Designing a nanobody against a methylated-DNA–protein-cysteine methyltransferase

The target is a methylated-DNA--[protein]-cysteine S-methyltransferase from the Parcubacteria group, possibly a single domain of it.

Target sequence: MDKDKNFFQKVYEVVKKIPAGKVATYQQVATIVSTPRAAQAVGWALRALSENQLAVVPWQRVINSKGMISIENLKAPKEYQAKLLKDEGVEVRLVENNYFIDLKKYLWDPHTN

Starting nanobody: AVQLQASGGGFVQPGGSLRLSCAASGFTNSIYNHGWFRQAPGKEREFVSAINVYDGTTYYADSVKGRFTISRDNSKNTVYLQMNSLRAEDTATYYCAADNVDYDTYEPIEMYWGQGTQVTVSS

In silico complex, binder last:
Amino acid sequence: MDKDKNFFQKVYEVVKKIPAGKVATYQQVATIVSTPRAAQAVGWALRALSENQLAVVPWQRVINSKGMISIENLKAPKEYQAKLLKDEGVEVRLVENNYFIDLKKYLWDPHTN
Amino acid sequence: AVQLQASGGGFVQPGGSLRLSCAASGFTNSIYNHGWFRQAPGKEREFVSAINVYDGTTYYADSVKGRFTISRDNSKNTVYLQMNSLRAEDTATYYCAADNVDYDTYEPIEMYWGQGTQVTVSS
Repeated sequence: MDKDKNFFQKVYEVVKKIPAGKVATYQQVATIVSTPRAAQAVGWALRALSENQLAVVPWQRVINSKGMISIENLKAPKEYQAKLLKDEGVEVRLVENNYFIDLKKYLWDPHTN
Repeated sequence: AVQLQASGGGFVQPGGSLRLSCAASGFTNSIYNHGWFRQAPGKEREFVSAINVYDGTTYYADSVKGRFTISRDNSKNTVYLQMNSLRAEDTATYYCAADNVDYDTYEPIEMYWGQGTQVTVSS
């Protein structure tokens, strides 16, 4: 039954809730899905998105807890993720071939408090 | 050099079985997840299955759940995919994949890909 948990589908549902102009970390997504040690599996889930799912799941809004873009989709290099975030109004800094976002400014708060 | 060597592909009739294997070598950091993606001609790559090296947690795409079983031999750094009840739509190039993680955060750093092995299911 649903207790078998399609973990990937749960990840996609959480990621869809991240507002434009905000970001979440892999660890934050894993925690919301109630699997706090599965941050790397969140990365696998995002890599598994089909082309149709890329249009509706804002995968670009997930970065690591250092504020860095760290994972490439086969069809979406790090530069493309950075571009998508910039198009949403997120400031992205390039430092030595790595893209950084200020988490203090852009981290999503899924609760009002 | 990091290498993922996939094997076990072949030609099989519908309802048949195949067993894929993928040996990992050259990793200086621990592998954390090890698994499989596939890509059929003219289609997007899709996730098939993965296993966590440390706690053995397994993940399956809905399209293969109940028919495919992933397992791992830690002493050989090798993952296996037992594919049963094969269907024509399982025809694809199967790619082995593995990742490592940041030791402080357990977040993904880098994902490695092997060369594919062809699975063809046809009567």

The site centres on the target's helical residues Gln40, Trp44 and Arg47, with Phe7, Phe8, Tyr26, Gln27 and several loops around them. Numbering is sequential along each chain and follows no antibody scheme. Swapped residues are always the binder's, and the partners they contact are the target's.

All structures and effects on binding here are computational predictions, not measurements. Each round alters the best design so far, called the reference.

Round 1. It seems that methionine in place of Asn33, glutamate in place of Asp104 and isoleucine in place of Pro108 strongly favor predicted binding. In CDR1, Met33 keeps Trp44 and adds Gln40 and Ala41. In CDR3, Ile108 keeps Gln40 and trades Tyr26 and Ile71 for Gly43, while Glu104 only grazes Gln27. The binder's Tyr106 gains packing on Arg37, though its Asp102 loses a salt bridge to Lys66. Better nonpolar fit may explain the gain. All three swaps carry forward.

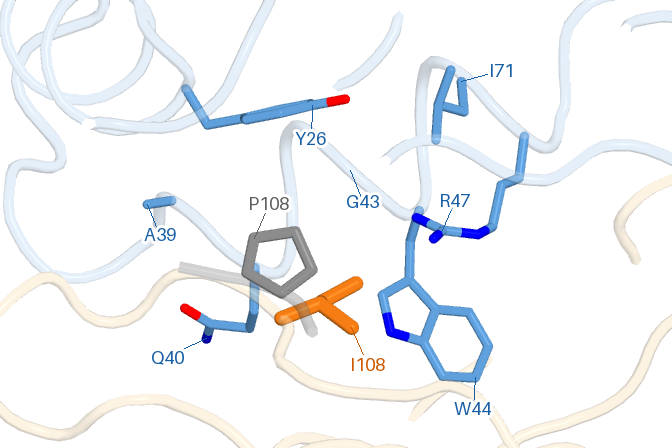
Isoleucine (orange) in place of Pro108 (gray), with target Tyr26, Gln40, Gly43 and Ile71 (blue). In every panel, a dashed line is a polar contact in that particular model; some don't hold up in repeat predictions, and the text doesn't count them.

Round 2. Aspartate in place of Tyr106, threonine in place of Glu107 and tyrosine in place of Met111 push predicted binding sharply downward. The pose shifts, Asp106 makes no steady contact, and Thr107 loses the hydrogen bonds to Gln27 and Ser65. These shorter CDR3 side chains probably cannot reach their partners.

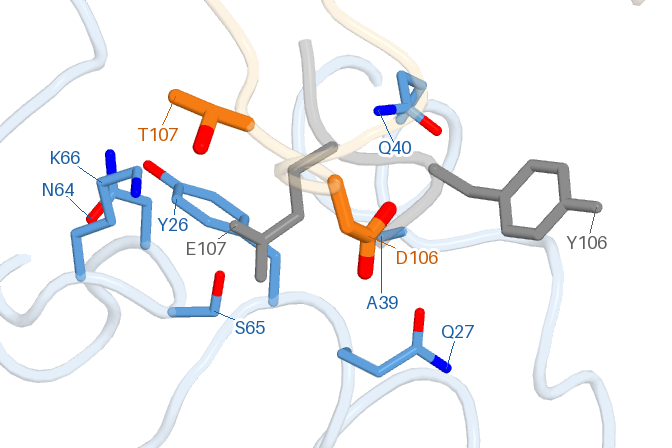
Threonine in place of Glu107 and aspartate in place of Tyr106, with target Gln27, Gln40 and Ser65.

Round 3. For serine in place of Asn52, threonine in place of Tyr59 and isoleucine in place of Tyr106, computed binding is much lower. No reliable pose emerges. In the reference, Tyr59 of CDR2 lies against Phe7, Phe8 and Ala41, a nonpolar patch that threonine probably covers poorly.

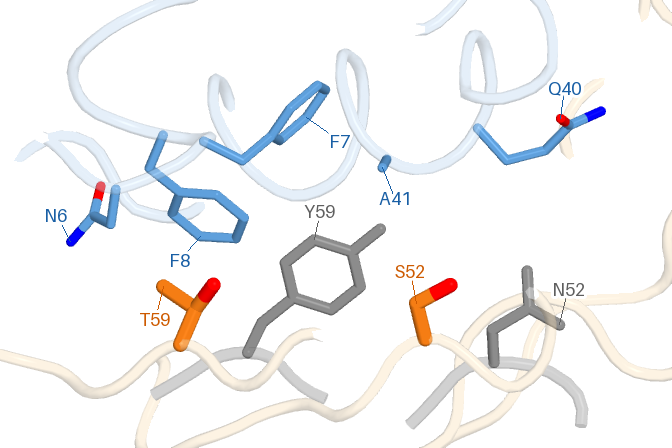
Threonine in place of Tyr59 and serine in place of Asn52, with target Phe7, Phe8 and Gln40.

Round 4. When you put valine in place of Asp99, serine in place of Tyr106 and phenylalanine in place of Met111, predicted affinity falls steeply. The binder's placement is uncertain, but removing the CDR3 side chains that hydrogen-bond to Trp44 and Arg37 is a plausible cause.

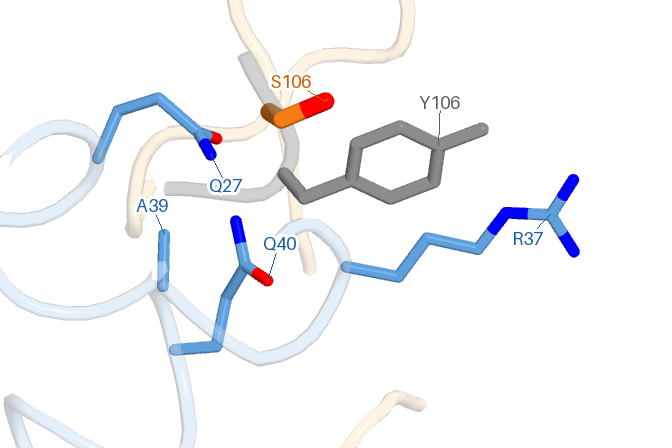
Serine in place of Tyr106, with target Arg37 and Gln40.

Round 5. The variant with leucine in place of Tyr32, glycine in place of Asp99 and phenylalanine in place of Tyr106 is predicted to perform far worse than the reference. Leu32 still meets Gln40. Phe106 rests on Arg37 but, lacking a hydroxyl, loses that hydrogen bond, and Gly99 loses the one to Trp44. Packing alone seems insufficient.

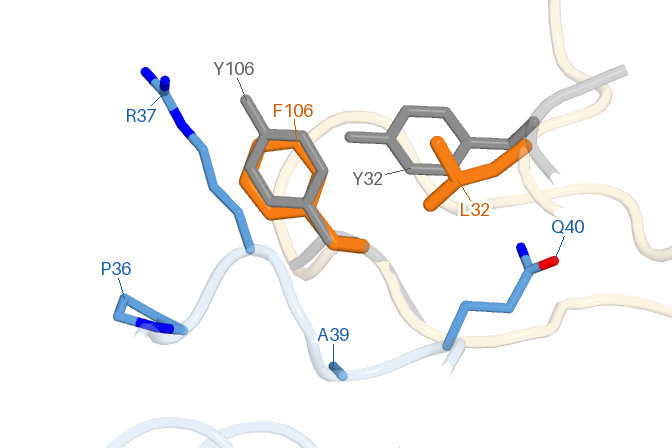
Phenylalanine in place of Tyr106 and leucine in place of Tyr32, with target Arg37 and Gln40.

Round 6. Asparagine in place of Met33, methionine in place of His34 and arginine in place of Tyr103 yield a tighter predicted binder. The restored Asn33 gives up Ala41 but keeps Trp44 and hydrogen-bonds to Gln40, and the binder's Ile108 now reaches Arg47. These gains may outweigh contacts lost elsewhere, including hydrogen bonds to target Asn6 and Gln27. Met34 only brushes Trp44 and Arg103 has no steady partner, though either could act indirectly. This becomes the reference.

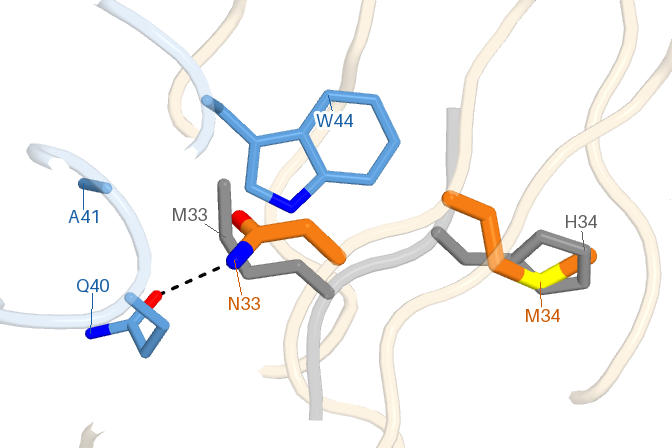
Asparagine in place of Met33 and methionine in place of His34, with target Gln40 and Trp44.

Round 7. Isoleucine in place of Met34, valine in place of Ala97 and proline in place of Glu107 seem strongly unfavorable to modelled binding. Val97 adds packing against Trp44, but proline drops glutamate's hydrogen bonds to Ser65, and bonds to target Gln40 and Arg37 also vanish. A new backbone bond to Ser70 apparently cannot compensate.

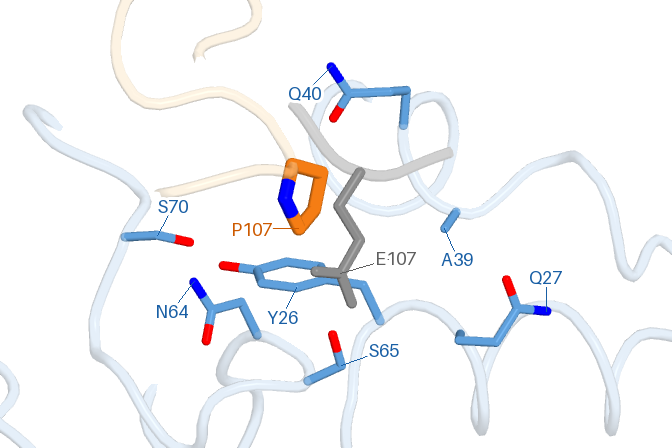
Proline in place of Glu107, with target Tyr26, Ser65 and Ser70.

Round 8. Valine in place of Asp99, histidine in place of Thr105 and tryptophan in place of Met111 push expected binding downward. Trp111 extends to Ile71, but Val99 and His105 offer only packing where there were hydrogen bonds to Trp44 and Gln27, probably a poor exchange.

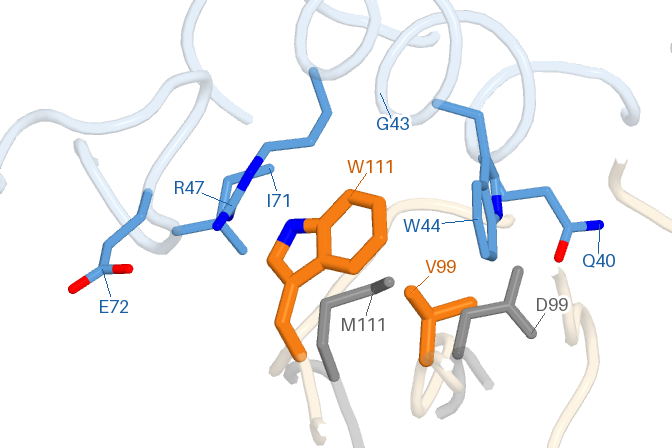
Tryptophan in place of Met111 and valine in place of Asp99, with target Trp44 and Ile71.

Round 9. For methionine in place of Asn33, glutamate in place of Asn100 and leucine in place of Met111, predicted binding is much lower. Met33 forfeits the Gln40 hydrogen bond, Leu111 leaves Trp44, and Glu100 finds no partner. The binder's unchanged Tyr106 also loses its contacts, suggesting that CDR3 sits differently.

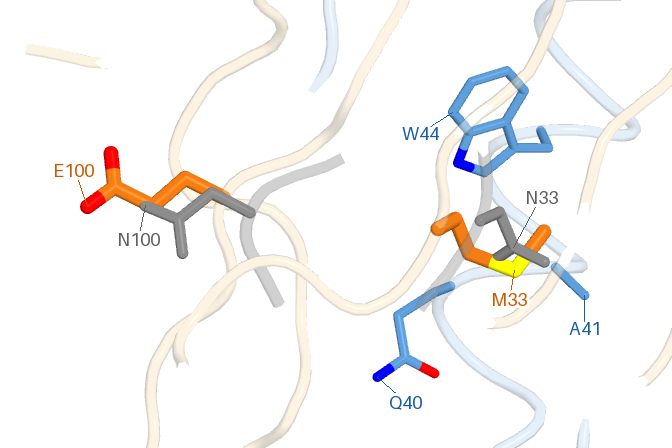
Methionine in place of Asn33 and glutamate in place of Asn100, with target Gln40 and Trp44.

Round 10. With glutamate in place of Asn100, alanine in place of Val101 and glycine in place of Tyr106, computed affinity falls sharply. No dependable pose results. Trimming the side chains that rested on Gln40 and Arg37 may remove support and loosen the loop.

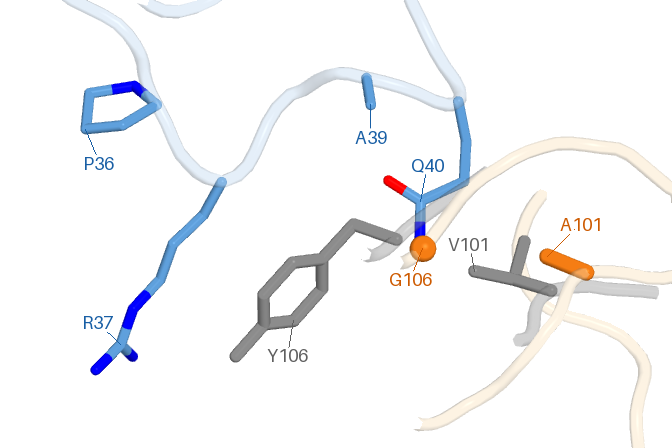
Glycine in place of Tyr106 and alanine in place of Val101, with target Arg37 and Gln40.

Round 11. The variant with glutamine in place of Asn33, arginine in place of Tyr106 and leucine in place of Ile108 is predicted to perform far worse. Gln33 preserves asparagine's contacts. Arg106 loses Arg37, perhaps through charge repulsion, and the differently branched Leu108 trades Gln40 and Arg47 for Ile71.

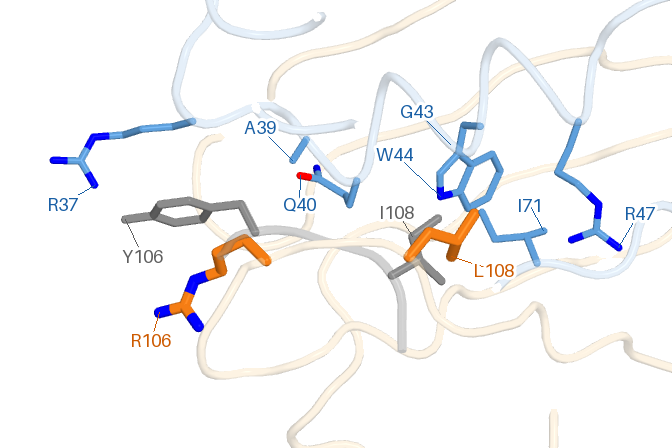
Leucine in place of Ile108 and arginine in place of Tyr106, with target Arg37, Gly43 and Ile71.

Round 12. Phenylalanine in place of Tyr59, asparagine in place of Asp99 and methionine in place of Tyr106 yield a much looser predicted binder. The interface loses a hydroxyl, a charge and a phenol ring, but without a trustworthy pose, contacts cannot say which matters.

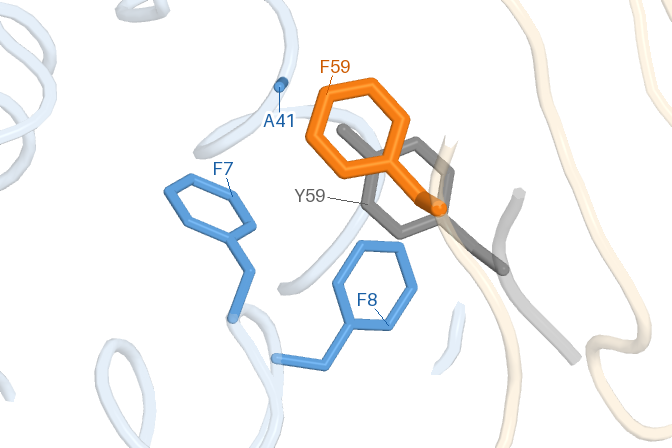
Phenylalanine in place of Tyr59, with target Phe7 and Phe8.

Round 13. Phenylalanine in place of Asn33, valine in place of Tyr106 and isoleucine in place of Met111 appear highly unfavorable to predicted binding. Ile111 retains both partners, but Phe33 cannot replace the hydrogen bond to Gln40 and Val106 misses Arg37. Lost polar contacts are again a likely cost.

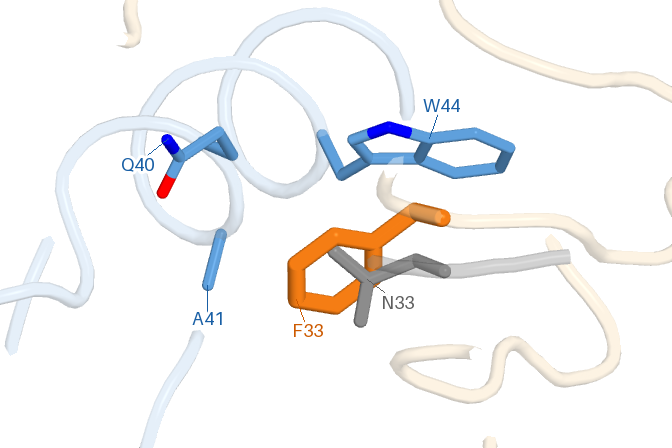
Phenylalanine in place of Asn33, with target Gln40, Ala41 and Trp44.

Round 14. Aspartate in place of Asn33, serine in place of Ala50 and alanine in place of Tyr106 drive modelled binding far downward. The serine, in CDR2, still meets Trp44. More probably at fault, Asp33 loses the Gln40 hydrogen bond and the small Ala106 scarcely reaches the target.

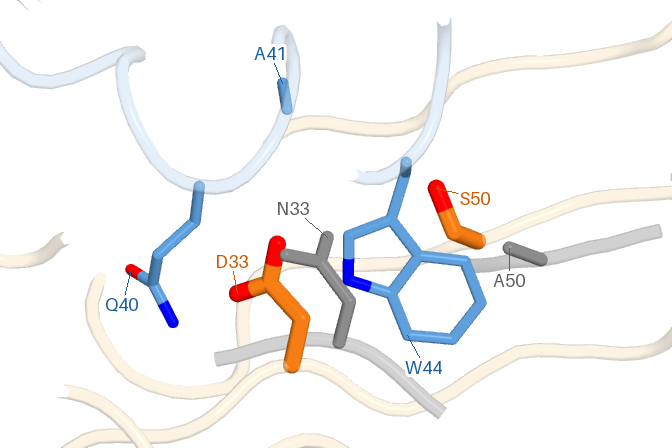
Aspartate in place of Asn33 and serine in place of Ala50, with target Gln40 and Trp44.

Round 15. For phenylalanine in place of Asn33, isoleucine in place of Asp99 and lysine in place of Met111, expected binding is much lower. The pose is unresolved. All three positions border Trp44 in the reference, where added bulk, positive charge and lost hydrogen bonds may be poorly tolerated.

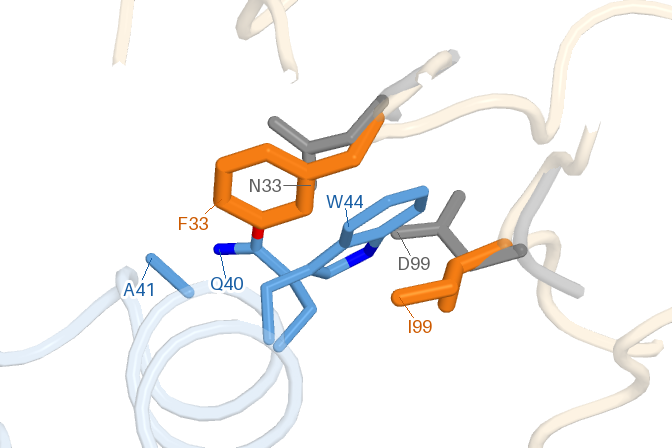
Phenylalanine in place of Asn33 and isoleucine in place of Asp99, overlaid on the reference pose with target Gln40 and Trp44.

Round 16. When you put phenylalanine in place of Asn33, tyrosine in place of Gly35 and aspartate in place of Tyr59, predicted affinity drops steeply. No convincing pose forms. Two new rings might crowd Trp44, and a carboxylate should suit Phe7 and Phe8 poorly.

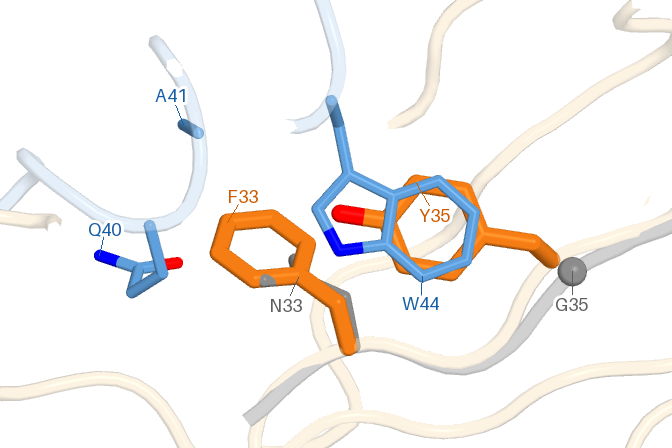
Phenylalanine in place of Asn33 and tyrosine in place of Gly35, overlaid on the reference pose with target Gln40 and Trp44.

Round 17. The variant with glycine in place of Asp99, serine in place of Glu104 and asparagine in place of Glu107 is predicted to perform far worse. Its placement is unreliable, possibly because two of the removed acids supplied hydrogen bonds to Trp44 and Ser65.

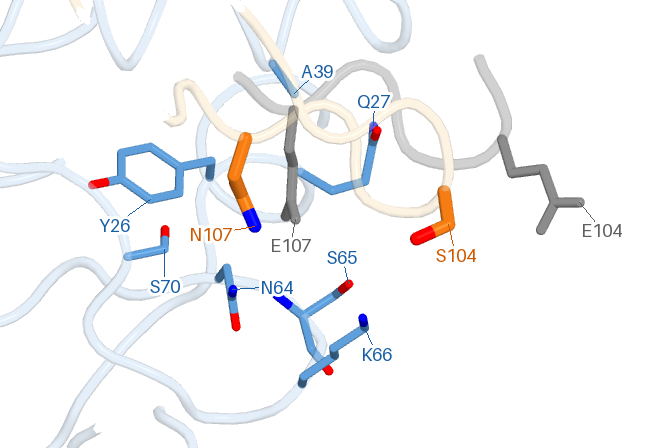
Asparagine in place of Glu107 and serine in place of Glu104, with target Gln27 and Ser65.

Round 18. Isoleucine in place of both Tyr59 and Asp99, with glutamine in place of Ile108, yields a much looser predicted binder. No pose is dependable, but the chemistry looks mismatched: a hydrogen-bond partner of Trp44 turns nonpolar, while a side chain packed against Gly43 turns polar.

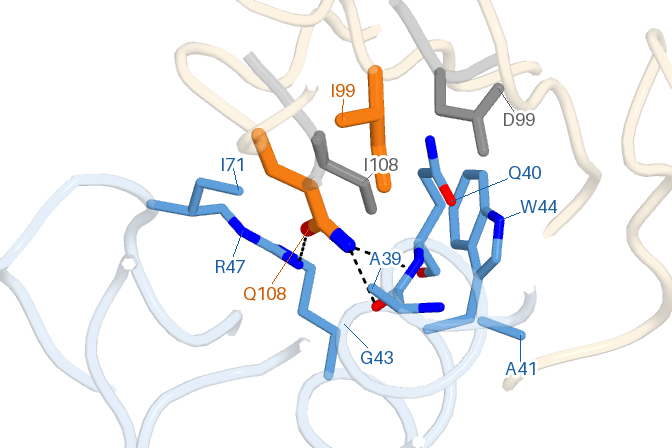
Glutamine in place of Ile108 and isoleucine in place of Asp99, with target Gly43 and Trp44.

Round 19. Methionine in place of Asn33, asparagine in place of Thr105 and proline in place of Ile108 seem unfavorable to computed binding. Met33 loses the Gln40 hydrogen bond, Asn105 bonds to Ser65 instead of Gln27, and Pro108 leaves the central helix for Tyr26, Ser70 and Ile71. The helix contacts may be worth more.

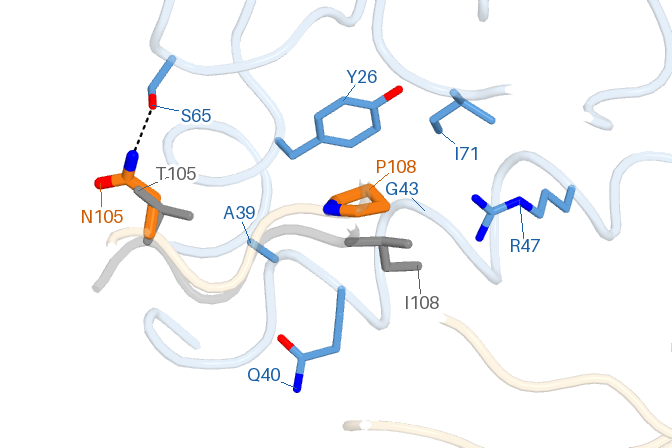
Proline in place of Ile108 and asparagine in place of Thr105, with target Tyr26, Ser65 and Ile71.

The best design comes from round 6 and is predicted to bind far better than the start. It carries methionine in place of His34, arginine in place of Tyr103, glutamate in place of Asp104 and isoleucine in place of Pro108.

Final nanobody: AVQLQASGGGFVQPGGSLRLSCAASGFTNSIYNMGWFRQAPGKEREFVSAINVYDGTTYYADSVKGRFTISRDNSKNTVYLQMNSLRAEDTATYYCAADNVDRETYEIIEMYWGQGTQVTVSS

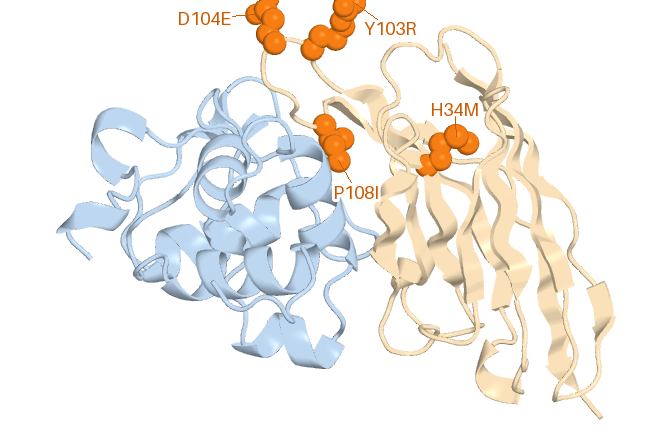
The final complex, with the target pale blue, the binder pale orange and side chains changed from the start as orange spheres.

Because swaps always come in threes, preferences at single positions are inferences. The predictions favor a binder that surrounds target Trp44 with framework aromatics Phe37 and Phe47, a small Ala50, a flexible Met111 and a hydrogen-bonding Asp99. They also favor an amide at binder position 33 for target Gln40, and tyrosine at 59 for target Phe7 and Phe8. In CDR3, they favor tyrosine at 106 for target Arg37 and the Gln40 backbone, glutamate at 107 for target Ser65, and isoleucine at 108 against the central helix. They argue against shrinking these CDR3 anchors, crowding target Trp44, or giving up hydrogen bonds merely to add packing.